# Substitutions in a nanobody designed against a MurR/RpiR family regulator

The target is a DNA-binding transcriptional regulator of the MurR/RpiR family.

Target sequence: MLPFSSPQTSPSIRDLKQLIAERRIDFPALPEKAMRLLLSQPEIIAFGTLQSVARSCGVSGTTIMRLASRSGYSSFKEMKGAFRQYLISVARMNQ

Starting nanobody (the binder), numbered sequentially along the chain: DVQLQASGGGSVQAGGSLRLSCVASQNISSLLSVGWYRQVPGSQRERVALIFKDFTLYAGSVEGRFTISRDNAKNSIYLQMNNLKPEDSAVYYCRADESDAYWGQGTQVTVSS

Computed backbone of the complex, before any changes:
Amino acid sequence: MLPFSSPQTSPSIRDLKQLIAERRIDFPALPEKAMRLLLSQPEIIAFGTLQSVARSCGVSGTTIMRLASRSGYSSFKEMKGAFRQYLISVARMNQ
Amino acid sequence: DVQLQASGGGSVQAGGSLRLSCVASQNISSLLSVGWYRQVPGSQRERVALIFKDFTLYAGSVEGRFTISRDNAKNSIYLQMNNLKPEDSAVYYCRADESDAYWGQGTQVTVSS
Repeated sequence: MLPFSSPQTSPSIRDLKQLIAERRIDFPALPEKAMRLLLSQPEIIAFGTLQSVARSCGVSGTTIMRLASRSGYSSFKEMKGAFRQYLISVARMNQ
Repeated sequence: DVQLQASGGGSVQAGGSLRLSCVASQNISSLLSVGWYRQVPGSQRERVALIFKDFTLYAGSVEGRFTISRDNAKNSIYLQMNNLKPEDSAVYYCRADESDAYWGQGTQVTVSS
């Protein structure tokens, strides 16, 4: 689908998972635990706020912002959008 | 803030069925996602089923056996659980996102062999 395909302006969650698997991105222990939860339950961030995501992950909002920056996102909103698209792609594979 | 009350748990023999209900304290018609989760003591909470817009997502272990549904007129979310197995035993929770949703009150499901 042409104009509604994901543009290359934001890292995709699929690409991020690949970079993590290749050890090209590393996280300190708390951001790593948060990232593992968000990858397994992307709805937490896809439909959350910064504060609700921090609460669900057991970290501070500052830690979530550092996670976003270290993952290559310029904002929480950008990271949230990437996770929303990932959730949609997973849901489509299961339809 | 939205309060959720889960109910409908109980004890059942393997192969049996249960229907869980989750009633919200406020209107849920505008929420983008609603879901069911379960937790066995000592383990992380697992996503069982999720409705997101026109999509439905199930854990692989329950696909074909469980059905999530939503009745906005009754402010309710349901989980129909068929062909239950002992490994389905857990406390089940509901969640409705968008407005910093809370976990629902859990309901225990126990499936005996």

All structures and binding outcomes described here are computational predictions, not measurements.

## S33->A

With S33->A, the binder is predicted to hold the target more loosely than the starting design, which is the initial reference. Binder S33, in CDR1, rests against target F47. Alanine removes only the hydroxyl, yet the mutant has no reliable placement on the target. The old contact alone does not explain why, and serine is kept.

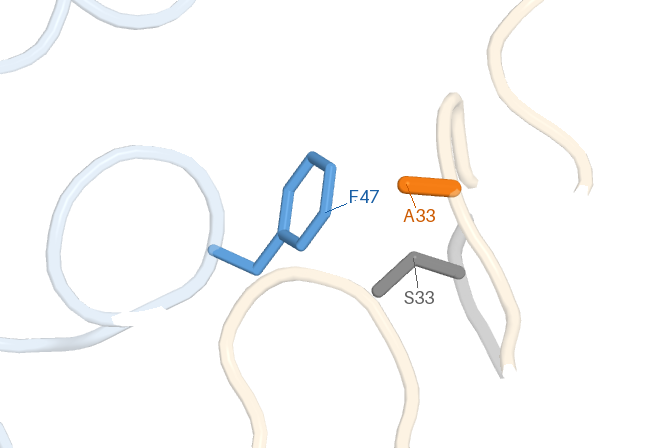
S33->A beside target F47, with the old side chain in gray, the new one in orange and target residues in blue. Dashes in these pictures mark polar contacts in a single prediction; the text counts only contacts that most of the models share.

## S99->G

For the S99->G mutant, the predicted verdict is an improved binder. Binder S99, in CDR3, has no consistent contact with the target, whereas G99 forms a main-chain hydrogen bond with the backbone of target T49. Glycine's flexibility and lack of a side chain probably let the loop lie closer to the target. The gain comes despite binder E98 losing its backbone bond to target F47 and binder F55 losing contact with target Q95. This mutant becomes the reference.

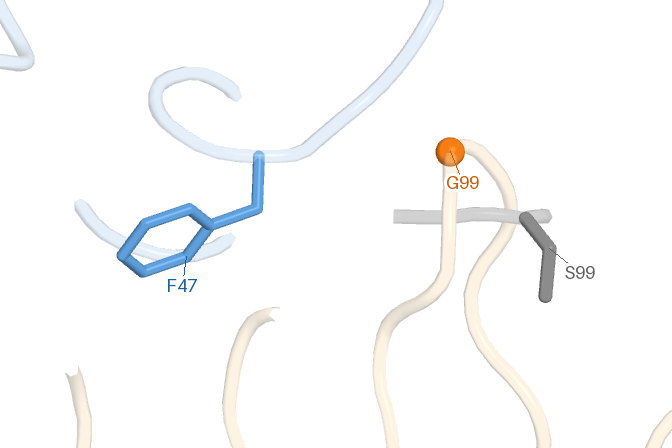
S99->G, shown with target F47.

## S33->D and F55->G

In this model, S33->D with F55->G appears to leave the binder much worse at binding. In the reference, binder S33 touches target F47, and binder F55, in CDR2, lies against target I88, A91 and R92. The mutant has no dependable bound structure. A charge beside an aromatic ring and the removal of a large nonpolar side chain could each be costly, but their effects cannot be separated. Both substitutions are dropped.

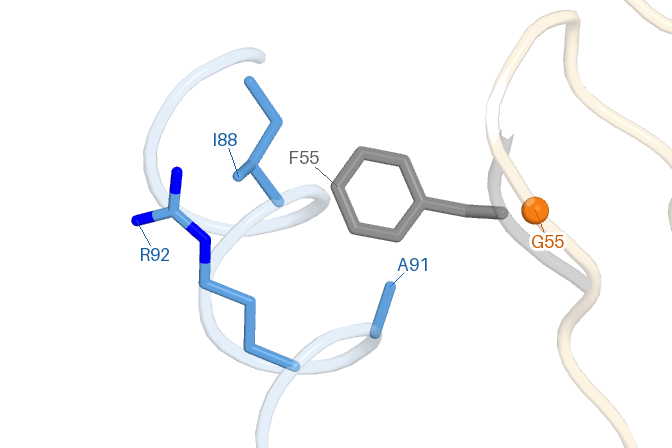
F55->G, with the mutant overlaid on the reference pose near target I88, A91 and R92.

## D100->E

The D100->E mutant is expected to bind about as tightly as the reference. Binder D100, in CDR3, hydrogen-bonds to target T49 and forms a salt bridge with target R55. Glutamate preserves both interactions, which suggests that the site has room for a longer acidic side chain but gains nothing from it. The reference keeps D100.

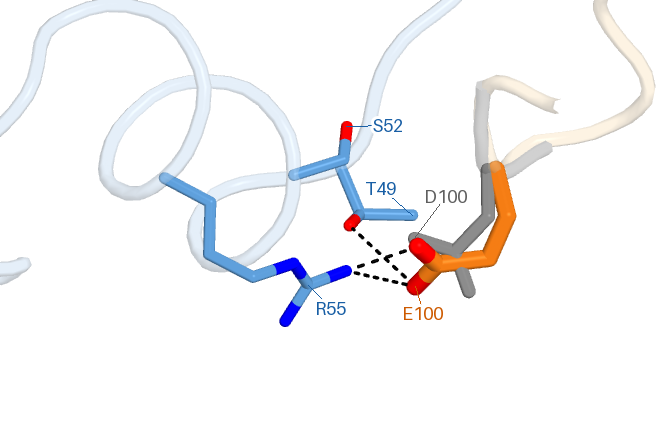
D100->E among target T49, S52 and R55.

## L32->A and F52->Y

Combining L32->A and F52->Y gives a severely impaired binder in the prediction. Binder L32, in CDR1, contacts target F47, while binder F52, in CDR2, sits against a hydrophobic patch formed by target F47, L87, I88 and A91. The mutant cannot be placed with confidence. Alanine offers less surface to the target's ring, and tyrosine brings a hydroxyl to a nonpolar site. Either might be responsible, and neither is retained.

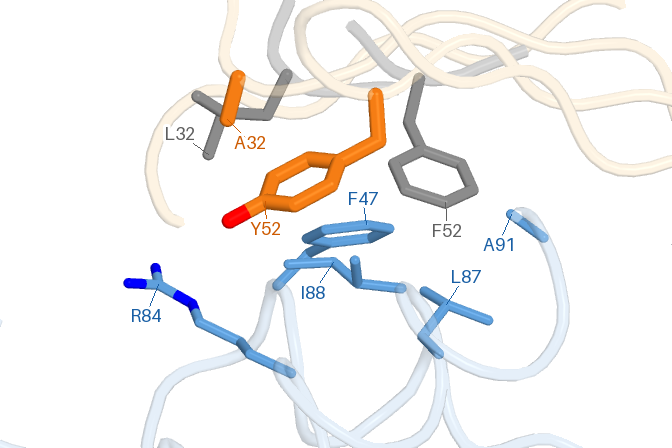
F52->Y and L32->A, shown with target F47, R84, L87, I88 and A91.

## L57->Y

L57->Y appears, in the model, to weaken binding greatly. Binder L57, in CDR2, nestles against V90 and N94 near the end of the target's last helix. With tyrosine, no trustworthy complex emerges. The longer, rigid ring with its polar tip may fit poorly in a space suited to a compact aliphatic side chain. Leucine stays.

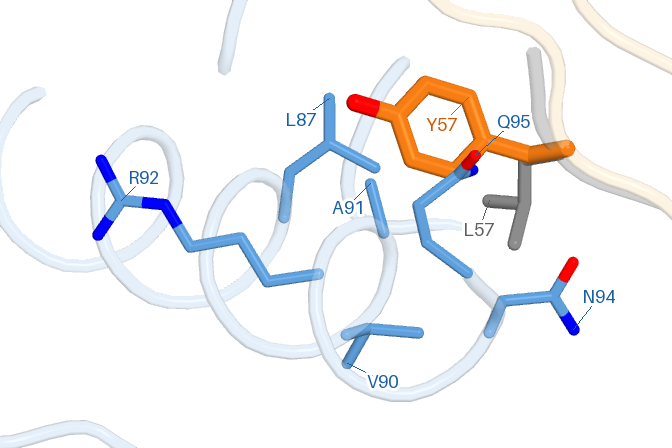
L57->Y, with the mutant overlaid on the reference pose near target L87, V90, A91 and N94.

## G99->D

With G99->D, predicted binding is far looser than for the reference. Binder G99 bonds through its backbone to that of target T49, and the aspartate mutant has no well-defined binding mode. A side chain here probably obstructs the close approach of the two main chains, and a charged one would also be costly to shield from water. The substitution is rejected.

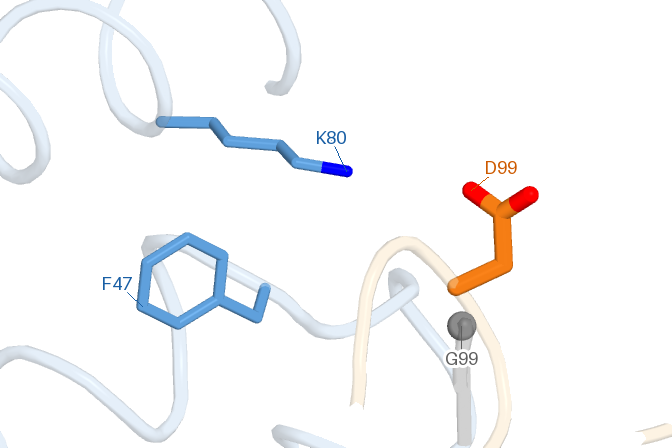
G99->D, shown with target F47 and K80.

## F52->L

The computed verdict on F52->L is a strongly impaired binder. The ring of binder F52 spans target F47, L87, I88 and A91, and replacing it with leucine leaves the binder's position uncertain. Since leucine is also hydrophobic, nonpolar character alone seems insufficient. The flat aromatic shape may matter, and the reference retains it.

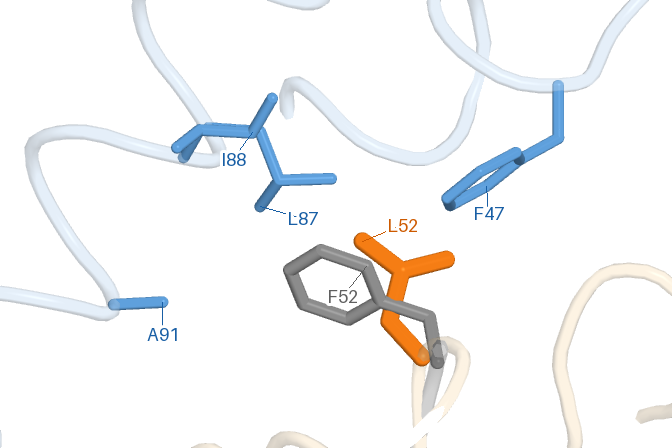
F52->L, with the mutant overlaid on the reference pose beside target F47, L87, I88 and A91.

## L50->V

In this model, L50->V leaves the binder much less able to bind. Binder L50, in CDR2, reaches target E43 and L87, which lie on different helices. The valine mutant yields no reliable complex. Valine is shorter and branches closer to the backbone, so it may fail to fill the space between these target residues. It is not adopted.

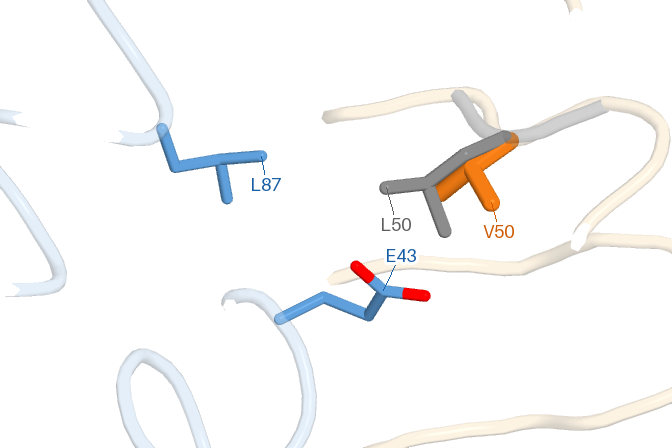
L50->V, with the mutant overlaid on the reference pose near target E43 and L87.

## T56->I

The T56->I mutant is predicted to bind much as the reference does. Binder T56, in CDR2, hydrogen-bonds through its backbone to Q95, the target's last residue. I56 only grazes target N94 and Q95. Losing the bond has little apparent cost, suggesting that this edge of the interface contributes little. With no gain, threonine is kept.

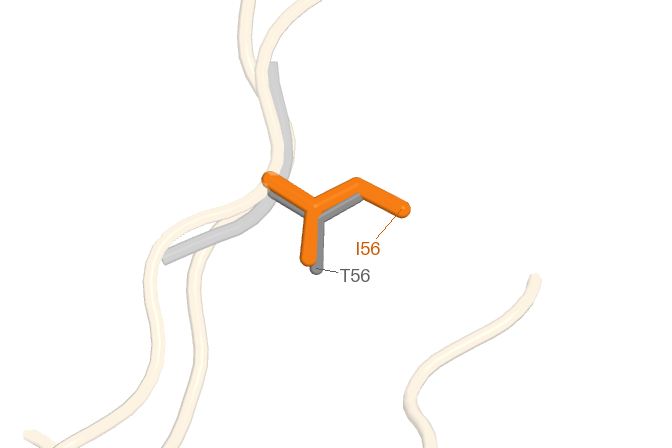
T56->I, with no target residue near enough to be drawn.

## F52->Y and L57->R

For F52->Y together with L57->R, the prediction is a greatly impaired binder. In the reference, binder F52 covers the hydrophobic patch around target F47 and L87, and binder L57 meets target V90 and N94. The mutant lacks a credible bound arrangement. Both substitutions add polar groups at largely nonpolar contacts, a plausible cause, but neither is tested alone. Both are discarded.

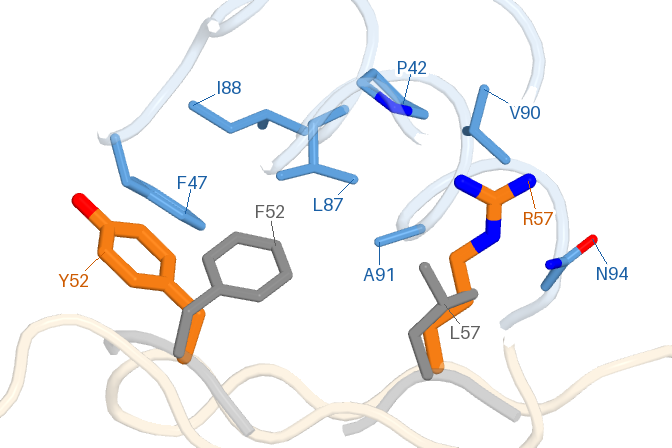
F52->Y and L57->R, shown with target F47, L87, I88, V90, A91 and N94.

## A101->H

A101->H appears to make the binder better at binding in this model. Binder A101, in CDR3, has no lasting contact with the target. Histidine lies against target I44 and S52 and hydrogen-bonds to both S52 and the backbone of I44. A ring that carries polar nitrogens seems well matched to this partly nonpolar, partly polar site.

Further hydrogen bonds appear elsewhere, from binder R47 in the framework to the backbone of target S40, and from the backbone of binder G99 to target S52. The mutant, carrying G99 and H101, becomes the reference.

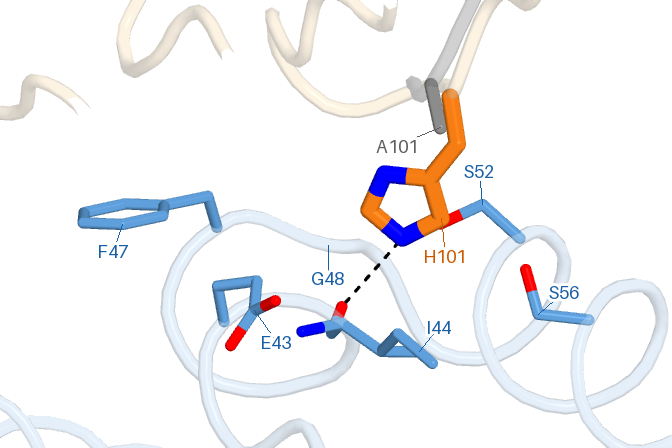
A101->H among target E43, I44, F47, G48, S52 and S56.

## G99->R

With G99->R, the binder is expected to hold the target far more loosely. In the reference, the backbone of binder G99 bonds to the backbones of target F47 and T49 and to target S52. R99 merely brushes target F47. Binder H101 also loses its contacts with target I44, and binder R47 loses its bond to target S40. New contact between binder E98 and target F47 does not make up for this.

Both an acidic and a basic side chain fare badly at position 99, which points to crowding or backbone geometry more than to the sign of the charge. Glycine remains.

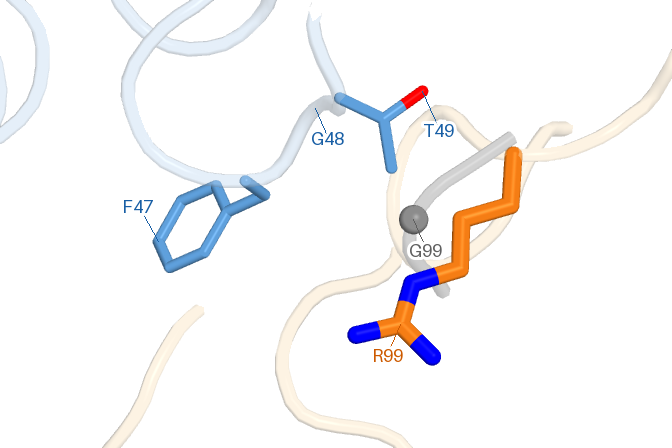
G99->R beside target F47, G48 and T49.

## F52->A

The F52->A mutant is predicted to be an impaired binder. Of the target residues covered by binder F52, alanine retains F47 and loses L87, I88 and A91. The binder shifts on the target, gaining a salt bridge from its D54 to target R84 and a contact from its L57 to target A91. In the framework, binder R45 loses its bond to target Q41, and binder R47 no longer bonds to target S40 or rests on target E43.

The penalty is milder than with leucine, so it does not simply follow side-chain size. The shift may partly compensate for the missing ring. Phenylalanine is retained.

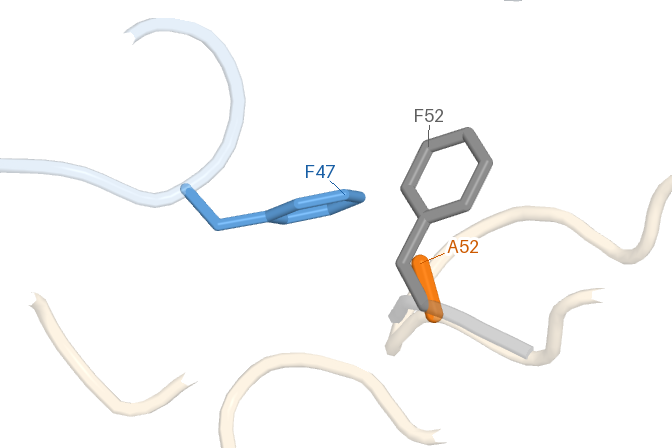
F52->A near target F47, with the previous binder overlaid on the new pose.

## R95->E and G99->S

In this model, R95->E with G99->S makes binding much weaker. Binder R95, in CDR3, only skims target Q41, E43 and I44, while binder G99 supplies backbone hydrogen bonds to target F47, T49 and S52. No dependable complex is found for the mutant. Glutamate may be repelled by target E43, and serine restores a side chain where glycine is preferred. Their shares of the loss are unknown, and neither is carried forward.

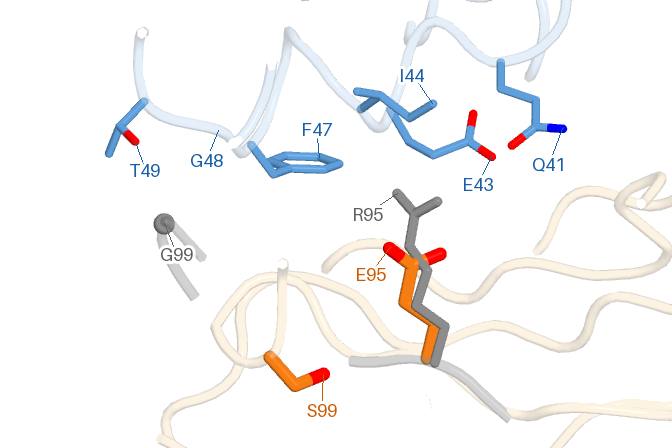
G99->S and R95->E, with the mutant overlaid on the reference pose near target Q41, E43, I44, F47, G48 and T49.

## F55->Y and D97->F

With F55->Y and D97->F, the binder is predicted to grip the target more tightly. Binder Y55 preserves the ring's contacts with target I88, A91 and R92 and adds a hydrogen bond to R92. In CDR3, binder D97 touches target F47, whereas F97 lies against both F47 and E43. This substitution adds nonpolar surface and removes a negative charge near the target's glutamate.

Binder R95 and H101 also gain hydrogen bonds to target S56, while binder D100 loses its salt bridge with target R55. The improvement cannot be assigned to either substitution alone. Both enter the new reference.

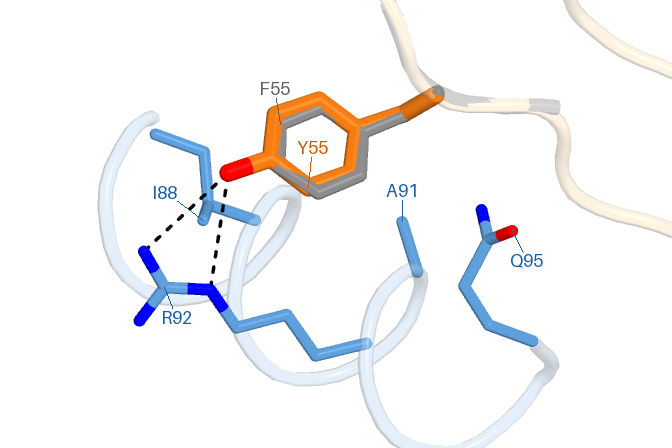
F55->Y beside target I88, A91, R92 and Q95.

## D100->V

The computed verdict on D100->V is a heavily impaired binder. In the current reference, binder D100 makes only marginal contact with target S52, yet the valine mutant cannot be reliably positioned. Direct contacts do not explain so large a loss. Given the earlier tolerance of glutamate, an acidic or polar residue may help CDR3 keep its shape. Aspartate is kept.

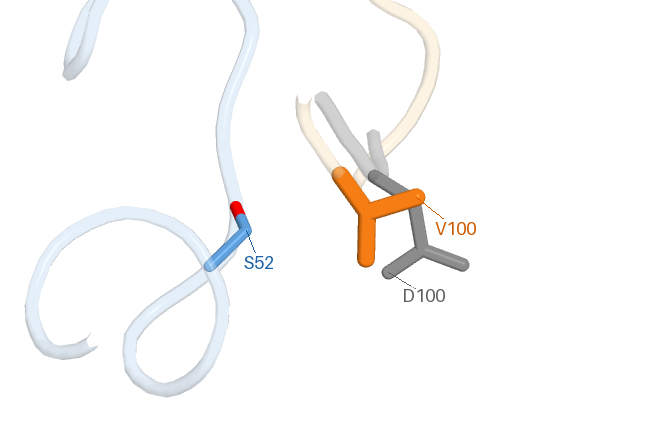
D100->V, with the mutant overlaid on the reference pose near target S52.

## The final design and the target's preferences

The best design carries F55->Y, D97->F, S99->G and A101->H. It is predicted to bind far better than the starting nanobody, and its interface is modelled with confidence.

Final sequence: DVQLQASGGGSVQAGGSLRLSCVASQNISSLLSVGWYRQVPGSQRERVALIFKDYTLYAGSVEGRFTISRDNAKNSIYLQMNNLKPEDSAVYYCRAFEGDHYWGQGTQVTVSS

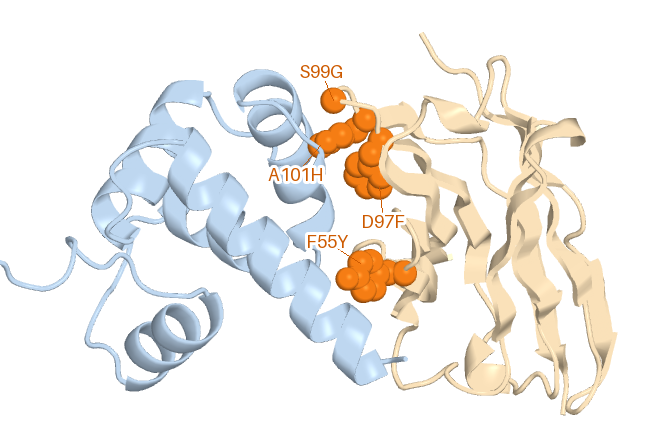
The final complex, with the target in pale blue, the binder in pale orange and the side chains that differ from the start as orange spheres.

The predictions favor close, mostly nonpolar coverage of target F47 and the helix face bearing L87, I88, V90 and A91. Binder F52 bridges these surfaces and is preferred over both leucine and alanine. Leucine is favored at binder positions 50 and 57, and serine at 33, with L32 also resting on target F47. Aromatic rings at binder positions 55 and 97 are favored as a pair, with Y55 bonding to target R92.

Around target I44 to S56, the predictions favor glycine at binder position 99 for backbone hydrogen bonding and histidine at 101 for both packing and polar contacts. An acidic side chain suits position 100, while position 56 accepts either threonine or isoleucine. Binder framework residues Y37, R45 and R47 supply polar contacts to target Q41 and E43, though none is tested by substitution.

The changes to avoid, according to the predictions, are adding a side chain at binder position 99, removing the ring at 52, shortening L50, introducing tyrosine at 57 or placing valine at 100. Added charge at 33 or 57 and charge reversal at 95 also look unfavorable, although these occur only alongside other substitutions.